Researcher: An exposed phenylalanine stands out on this target, holo-[acyl-carrier-protein] synthase from bacteria. It sits on a strand among greasy neighbours, with charged residues close by. The binder is a nanobody, and both chains are numbered sequentially, not by an antibody scheme.
Target sequence: MIVGIGTDIVNIERIENLITKFGYKFLNRVFTHNEIIESQKFSSPKRSSYYLAKRFAAKEAYAKATGLGIRNKITFNQIEILNDSYGRPFIILHNNTKEQLTNAMPSNHVPRIHLSLSDEYPLAIAYVIIEAI
Starting nanobody: EVQLVESGGGLVQAGGSLRLSCAASGFAFSIPNDYWYRQAPGKEREWVAAILSGGRTYYADSVKGRFTISRDNSKNTVYLQMNSLKPEDTAVYYCNVVAQESRGNYESYWGQGTQVTVSS

Co-folded model of the target and the binder:
Amino acid sequence: MIVGIGTDIVNIERIENLITKFGYKFLNRVFTHNEIIESQKFSSPKRSSYYLAKRFAAKEAYAKATGLGIRNKITFNQIEILNDSYGRPFIILHNNTKEQLTNAMPSNHVPRIHLSLSDEYPLAIAYVIIEAI
Amino acid sequence: EVQLVESGGGLVQAGGSLRLSCAASGFAFSIPNDYWYRQAPGKEREWVAAILSGGRTYYADSVKGRFTISRDNSKNTVYLQMNSLKPEDTAVYYCNVVAQESRGNYESYWGQGTQVTVSS
């Protein structure tokens, strides 16, 4: 059953400005090391910023889908978005963030998370659906 | 579940070489990304190398040109070839493997670590 849905739109320039202003302080607060590494596979800073903006939008969309984001209980660097061999994005939850979602499921259900990302300059968008299965 | 077995660590003289292995056992539908991290005593864990979907490789500046990550998909094993080792490479080395489990979700797995000690 679907237990949550969330979407978020992010201005890519906002992410570029945060990286310029705060550098790794911002990156390490919001992204996992694996996400930062994967962002570096691109030959241009512009494409890296698109990559990171989509992940930021995904973490916001995830927080909205859970309904927990307002309480400041969701730690964005514990949400990891990577790509499979077909280029499709997927989410990994770590540590307390994984426990938070599991505990929010109906009895005898486990979560399944669906994610879609898109960008059209200057915007990045993410869409998250949470199933209980 | 996926289990990771790291091997190939040990004591080596500066300038020497070691090859680390990280074998993934258990059932997984796919393993799109593999990473090596290291942690020296009293320091935070740091990234060393990555091999991503499509086989592209990336390295930390401190190891570029000395270390090579590779993967044997038939054995579900990732390797780290470490050449021209320096005392500052002394650390516990960890593999991090991202694998798709049977319900379609992705999980991150960490090995227990293998000690590498480089003597001067």
What holds the two together at the start?

Modeller: First, a caution: the structures and the verdicts on binding are all computed, and no laboratory measurement supports them. In the starting model, the phenylalanine is the target's F90. The binder's P32 in CDR1 and V98 and Y106 in CDR3 lie against it, and V98 and Y106 also reach the target's I92. On the target's helix, binder N33 hydrogen-bonds to E38, while Y37 and N96 hydrogen-bond to N34. At the other edge, binder E107 forms a salt bridge with the target's K98, and the side chain of N105 hydrogen-bonds to the backbone of P111.

Researcher: Trial 1 makes A28T/N105Y, one edit in CDR1 and one in CDR3. Does a larger aromatic suit position 105?

Modeller: The pair is predicted to be strongly damaging, so the start remains the running best. Position 28 has no steady contact with either residue. N105 loses its hydrogen bond to P111's backbone and its packing against the target's R112, and Y105 only grazes K98 and P111. Losing that polar anchor probably hurts, though the edits aren't separated. S53 gains a hydrogen bond to S85's backbone, while P32 leaves F90.

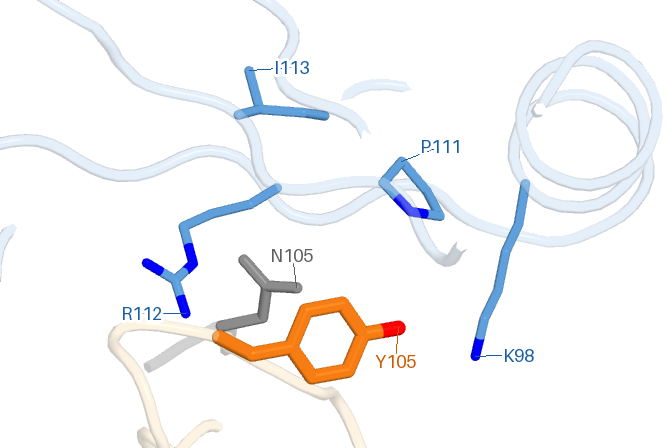
N105Y beside the target's K98, P111, R112 and I113, with the old side chain gray, the new one orange and the target's residues blue. The close-ups each come from a single predicted structure, whose polar contacts are dashed; some don't hold up in repeat predictions, and the text doesn't count them.

Researcher: Trial 2 is P32L/Y35V, both in CDR1. P32 touches the target's F90, and Y35 rests on N34. What happens when both become aliphatic?

Modeller: The prediction barely moves: the pair is tolerated, and the running best stays as it is. L32 keeps F90 and adds D84, whereas V35 hardly reaches N34. Nearby, N33 gives up its hydrogen bond to E38 and packs against L82. Y37 loses its contacts with H33 and N34, while W47 gains a hydrogen bond to N34 and L52 packs there too. Gains and losses may roughly cancel.

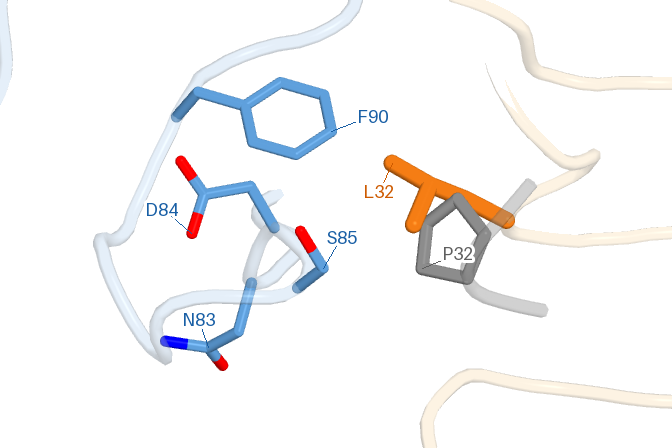
P32L near the target's N83, D84, S85 and F90.

Researcher: Trial 3 combines N33K in CDR1 with R103N in CDR3. One edit adds a positive charge opposite the target's E38; the other removes one near V110 and R112. Where does that leave the design?

Modeller: It comes out ahead in the prediction, and both edits carry forward. K33 replaces a hydrogen bond to E38 with a salt bridge, lies against L82 and F90, and hydrogen-bonds to N83's backbone. N103 gives up R103's packing on V110 but keeps the hydrogen bond from its own backbone to R112. P32 loses F90, and N105 loses its packing on R112. Opposite charges at K33 and E38 are a likely reason for the gain, but R103N comes along untested by itself.

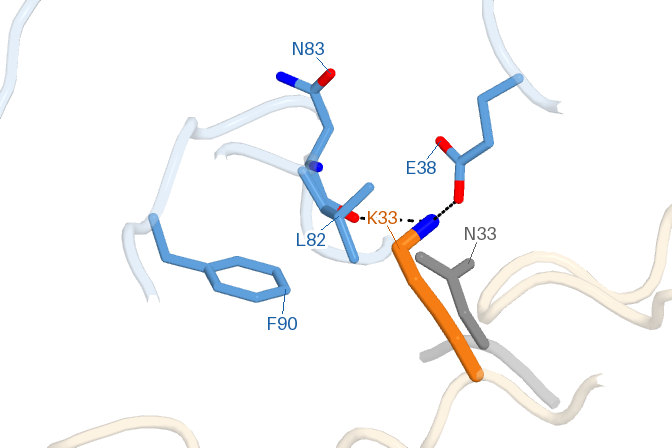
N33K facing the target's E38, L82, N83 and F90.

Researcher: Trial 4 is V98W/N105K, both in CDR3. V98 sits on the greasy patch of L82, F90 and I92, and N105 still holds P111's backbone. Is there room for a tryptophan and use for a lysine?

Modeller: The pair falls far behind in the prediction and is dropped. The model settles on no trustworthy placement, so the new contacts can't be read. Tryptophan is much bulkier than valine and may not fit that patch, but N105K changes at the same time and could share the blame.

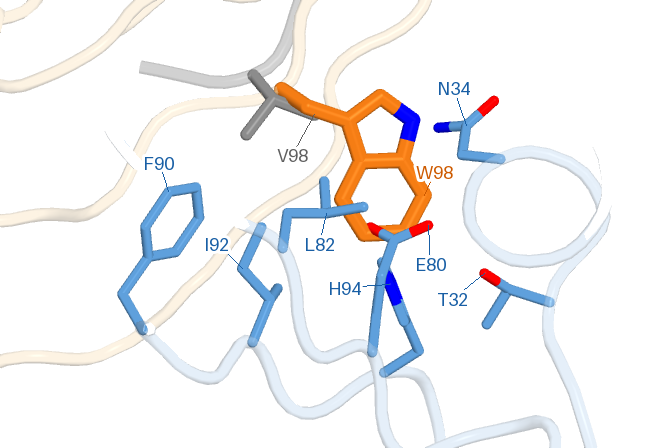
V98W, laid onto the earlier design's pose, near the target's L82, F90, I92 and H94.

Researcher: Trial 5 is Y35V/S108N. In the running best, Y35 packs on the target's N34 and now also hydrogen-bonds to E38, while S108 in CDR3 touches I92. Does valine still pass at 35?

Modeller: This pair is predicted to be severely damaging, and the running best stands. V35 makes no steady contact, N108 moves to V110, and the whole binder sits differently. Valine can't replace tyrosine's hydrogen bond, which is a plausible cost, but the shifted pose and the second edit blur the cause.

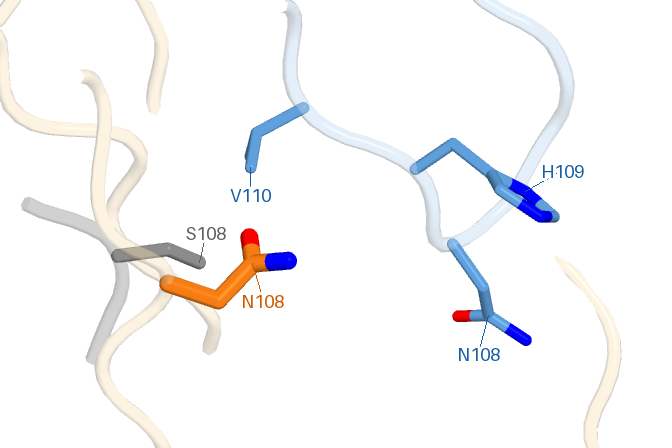
S108N near the target's N108, H109 and V110, with the old binder laid onto the new pose.

Researcher: Trial 6 is Y35F alone. It keeps the ring and removes only the hydroxyl. Is the ring enough?

Modeller: No, the edit lands far behind in the prediction, and Y35 stays. F35 still packs on N34, but the hydrogen bond to E38 is gone. With nothing else changed, that lost polar contact is the likely reason. It also fits trial 2, where valine passes in a design whose Y35 doesn't yet bond to E38.

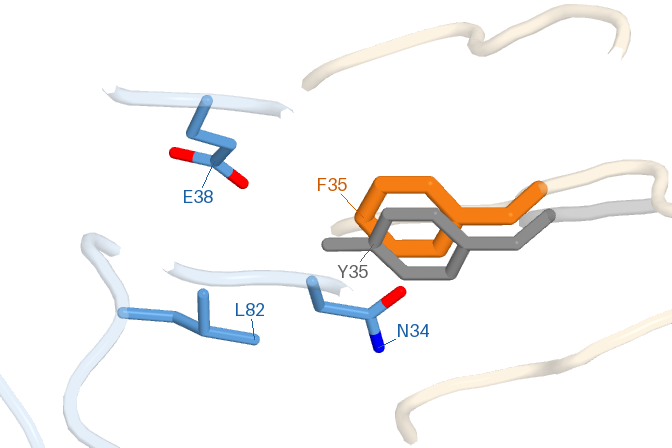
Y35F beside the target's N34, E38 and L82.

Researcher: Trial 7 is Y35L/L52A. L52, in CDR2, packs on the same E38 that Y35 bonds to. How does the helix side take two smaller side chains?

Modeller: Badly, by the prediction: the pair is strongly damaging and isn't kept. No dependable pose emerges, so the contacts of L35 and A52 remain unknown. Leucine lacks the hydroxyl that seems to matter at 35. What L52A contributes can't be told from this pair.

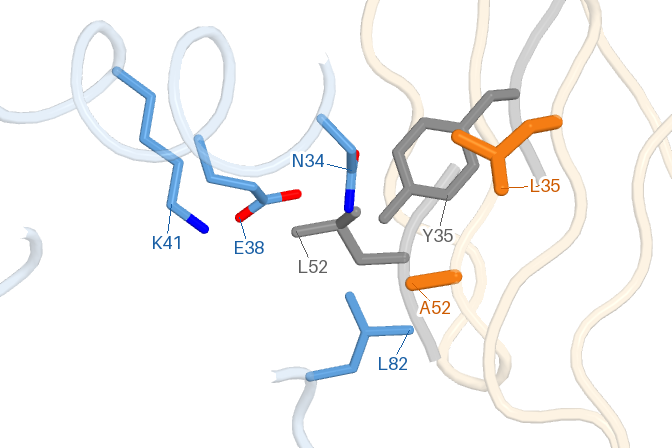
Y35L/L52A near the target's N34, E38, K41 and L82.

Researcher: Trial 8 is S108N alone, next to the target's I92. Does a longer polar side chain find partners?

Modeller: It comes out behind in the prediction despite finding some. N108 hydrogen-bonds to E80 and H94 and packs on H94, but S108's contact with I92 disappears. V98 also loses L82, and S53 loses S85, while I31 gains D84. The new polar contacts perhaps don't repay the disturbed packing. S108 stays.

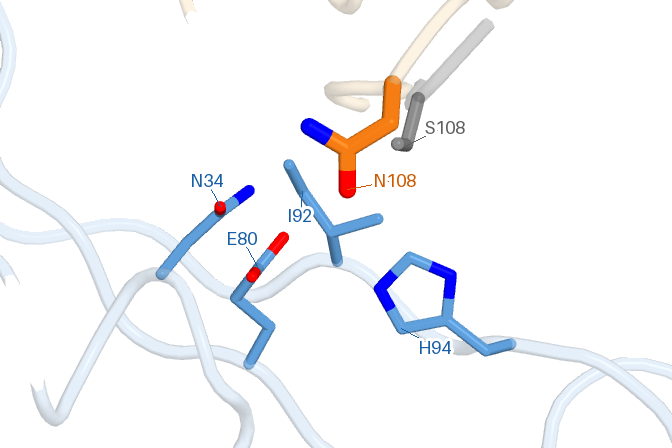
S108N among the target's N34, E80, I92 and H94.

Researcher: Trial 9 is S30R/V98I. S30, in CDR1, has no steady contact, and V98 lies on L82, F90 and I92. What do a charge at one site and one extra carbon at the other do?

Modeller: Together they're predicted to be advantageous, and the running best now carries both. I98 keeps F90 and I92 but loses L82, while R30 still has no steady contact. I31 newly packs on F90. A slightly larger greasy side chain plausibly suits this greasy patch, though the share owed to S30R is unknown.

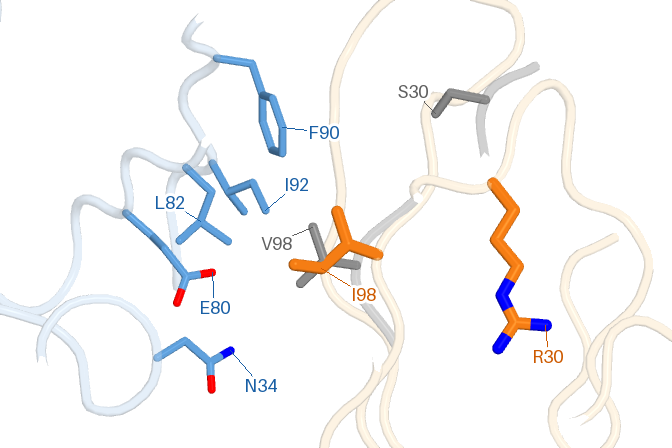
S30R/V98I near the target's L82, F90 and I92.

Researcher: Trial 10 is S53R/Y106W. S53, in CDR2, only brushes D84 and S85, and Y106 in CDR3 packs on F90 and I92. Do bigger side chains help at both?

Modeller: The pair comes out behind, so neither edit is kept. R53 does gain a hydrogen bond to S85's backbone, and W106 holds F90 and I92 while adding D84. I98 regains L82, and K33 loses N83. More contacts, yet a poorer prediction: the contacts don't explain it.

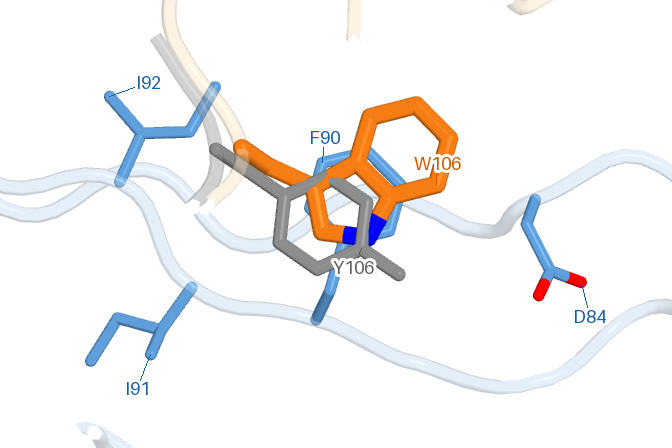
Y106W against the target's D84, F90, I91 and I92.

Researcher: Trial 11 is N96S, a single edit in CDR3. N96 hydrogen-bonds to the target's N34. Can serine stand in?

Modeller: The prediction puts it behind, and N96 stays. S96 has no steady contact, probably because it's too short to reach N34. S108 also leaves I92. N105 gains a hydrogen bond to I113's backbone, but that doesn't restore the lost ground.

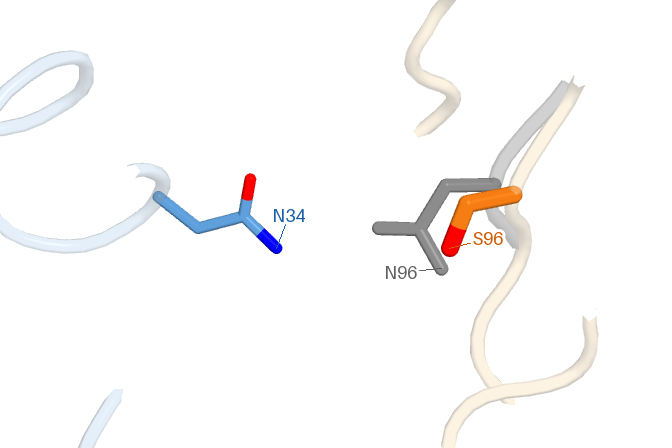
N96S beside the target's N34.

Researcher: Trial 12 is Y58N/N105Y. Y58, in CDR2, packs on the target's K41, and tyrosine returns at 105 in a changed background. Does it fare differently?

Modeller: It's still predicted to be damaging, and the edits are discarded. N58 merely skims I37 and Q40. Y105 packs on K98 but again gives up the hydrogen bond to P111's backbone. R56 gains one to K41's backbone. The loss of contact at either position could contribute, and the pair can't say which matters more.

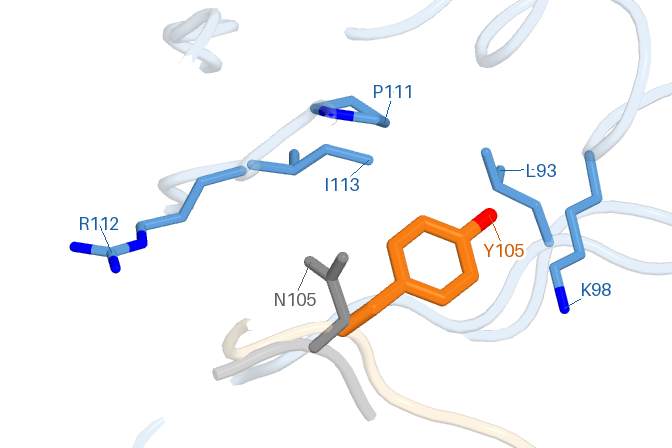
N105Y near the target's K98, P111, R112 and I113.

Researcher: Trial 13 is I98A/G104P. I98 fills the patch at F90 and I92, and G104, also in CDR3, barely meets R112. What follows from a smaller residue and a stiffer one?

Modeller: A steep drop in the prediction, and the running best doesn't change. No reliable pose comes back, so the new contacts are unknown. Alanine offers far less greasy surface than isoleucine, while proline restricts the loop. Either may be responsible.

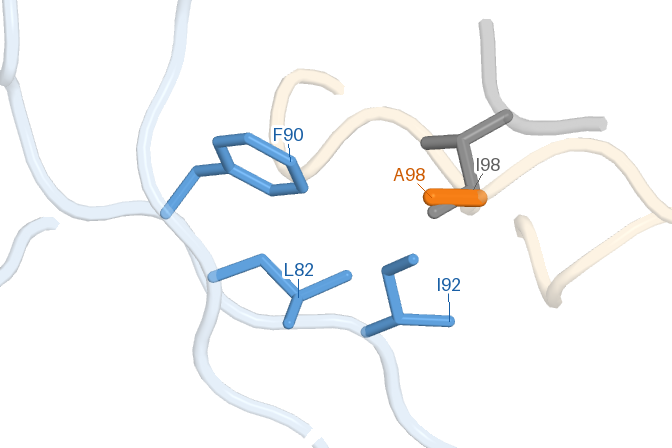
I98A, laid onto the earlier design's pose, near the target's L82, F90 and I92.

Researcher: Trial 14 is G104I/N105D, neighbours in CDR3. The aspartate brings a negative charge near the target's R112. Does that pay?

Modeller: Not in the prediction, where the pair lands far behind and goes no further. D105 packs on R112 but loses the hydrogen bond to P111's backbone, and I104 finds no steady contact. I98 regains L82. The charge near R112 evidently doesn't compensate, though G104I may carry part of the penalty.

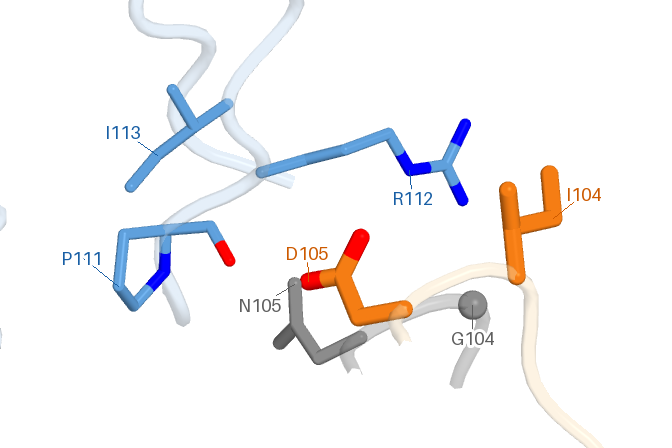
G104I/N105D near the target's P111, R112 and I113.

Researcher: Trial 15 is N96D alone. It's nearly the same size as asparagine but negatively charged. Does the target's N34 accept it?

Modeller: The hydrogen bond to N34 survives, yet the edit comes out behind and N96 remains. The listed contact is unchanged, so it doesn't explain the drop. The added charge is the obvious suspect, but only a suspect.

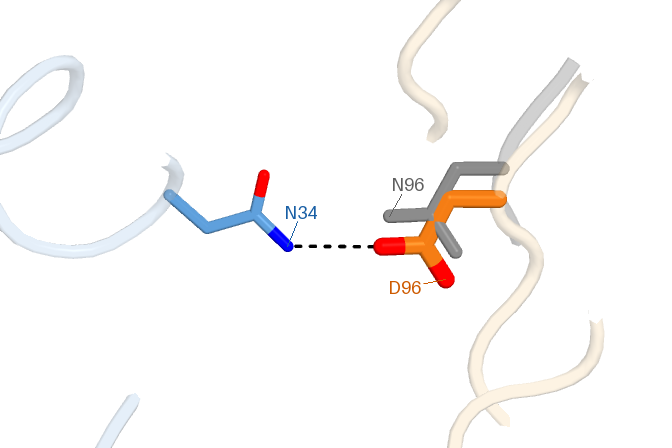
N96D beside the target's N34.

Researcher: Trial 16 is L52D alone. In CDR2, L52 packs on E38, with K41 nearby on the target. What does an acid do there?

Modeller: It's predicted to be advantageous and joins the running best. D52 has no steady contact, so L52's packing on E38 simply goes. P32 now packs on D84 and F90, while I31 leaves F90. K33 stops packing on E38 and L82 but keeps its salt bridge to E38. R30 comes near R88, a like charge that should be unhelpful. The contacts don't account for the gain.

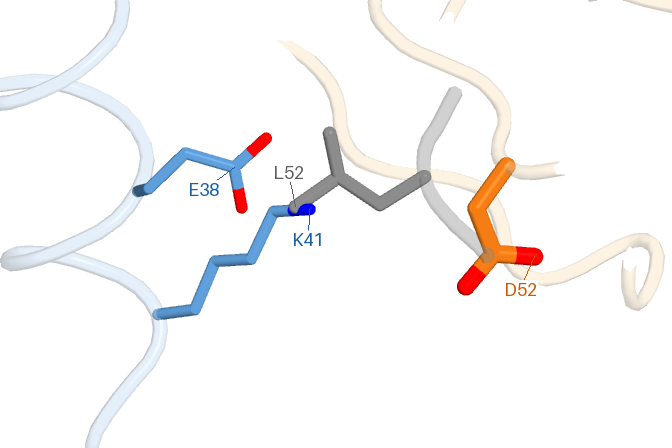
L52D near the target's E38 and K41.

Researcher: Trial 17 is G104V/Y106F in CDR3. G104 barely touches R112, and Y106 packs on F90. Is a greasier pair welcome?

Modeller: It comes out behind, and both edits are set aside. V104 packs on the target's I133, and F106 keeps F90. I31 gains D84 and F90 as P32 loses them, R30 moves away from R88, and N105 gains a hydrogen bond to I113's backbone. Nothing in these contacts clearly explains the loss.

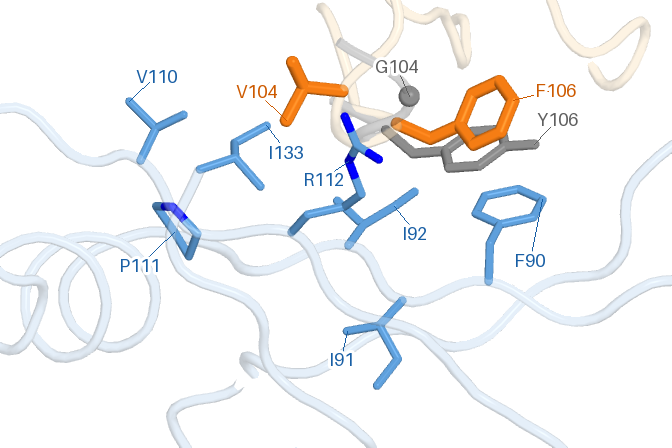
G104V/Y106F near the target's F90, I92, R112 and I133.

Researcher: Trial 18 is S102R alone. S102, in CDR3, has no steady contact. Does a long positive side chain change that?

Modeller: No, and the prediction stays level: the edit is tolerated but not adopted. R102 also finds no steady contact, which fits the flat result. The only shift is Y37 packing on I37.

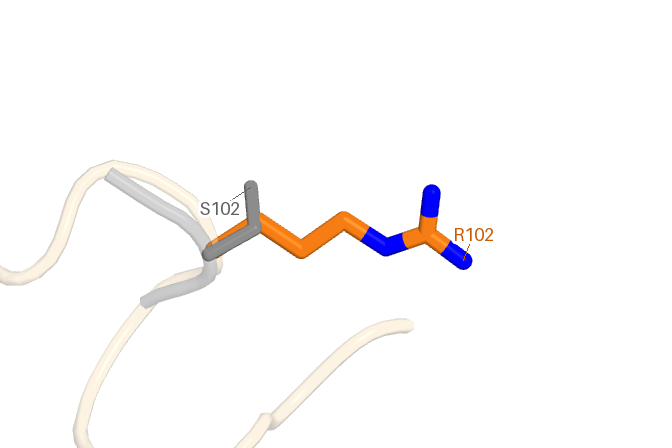
S102R, with no target residue close enough to be drawn.

Researcher: Which design is best overall, then?

Modeller: The one from trial 16, carrying S30R/N33K/L52D/V98I/R103N. It comes out far ahead of the start in the prediction.
Final nanobody: EVQLVESGGGLVQAGGSLRLSCAASGFAFRIPKDYWYRQAPGKEREWVAAIDSGGRTYYADSVKGRFTISRDNSKNTVYLQMNSLKPEDTAVYYCNVIAQESNGNYESYWGQGTQVTVSS

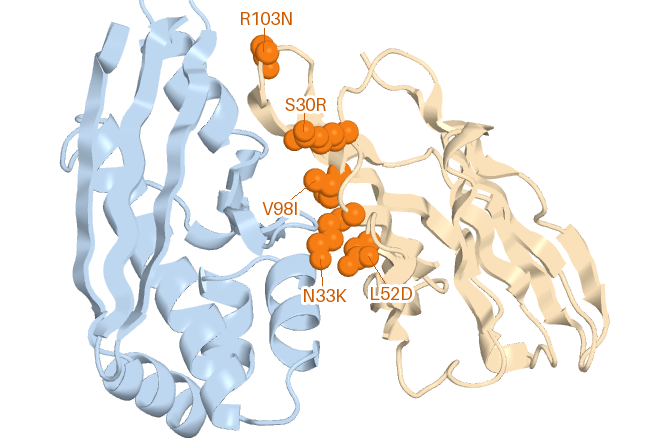
The whole final complex, with the target pale blue, the binder pale orange and the changed side chains as orange spheres.

Researcher: What does this target want from a binder?

Modeller: The predictions favor a positive side chain at 33 to meet E38, though N33K is only seen with R103N. With K33 in place, they favor tyrosine at 35, hydroxyl included: phenylalanine alone is strongly damaging. Position 96 wants asparagine, since serine and aspartate each fall behind alone.

For the greasy patch around F90 and I92, a mid-sized aliphatic at 98 looks best. Isoleucine comes out ahead, while tryptophan and alanine fall far behind, all in pairs. Y106 is best left alone, as its tryptophan and phenylalanine versions both lose, again in pairs. S108 should stay small, because asparagine alone is damaging.

At the P111 edge, keep N105, whose side chain holds the backbone there. Tyrosine, lysine and aspartate all come with losses, though never tested alone. Keep G104 too, with the same doubt. At 52, aspartate beats leucine for reasons the contacts don't show, while S102 seems free to vary. E107's salt bridge with K98 is never tested, but it persists in the final model and is worth preserving.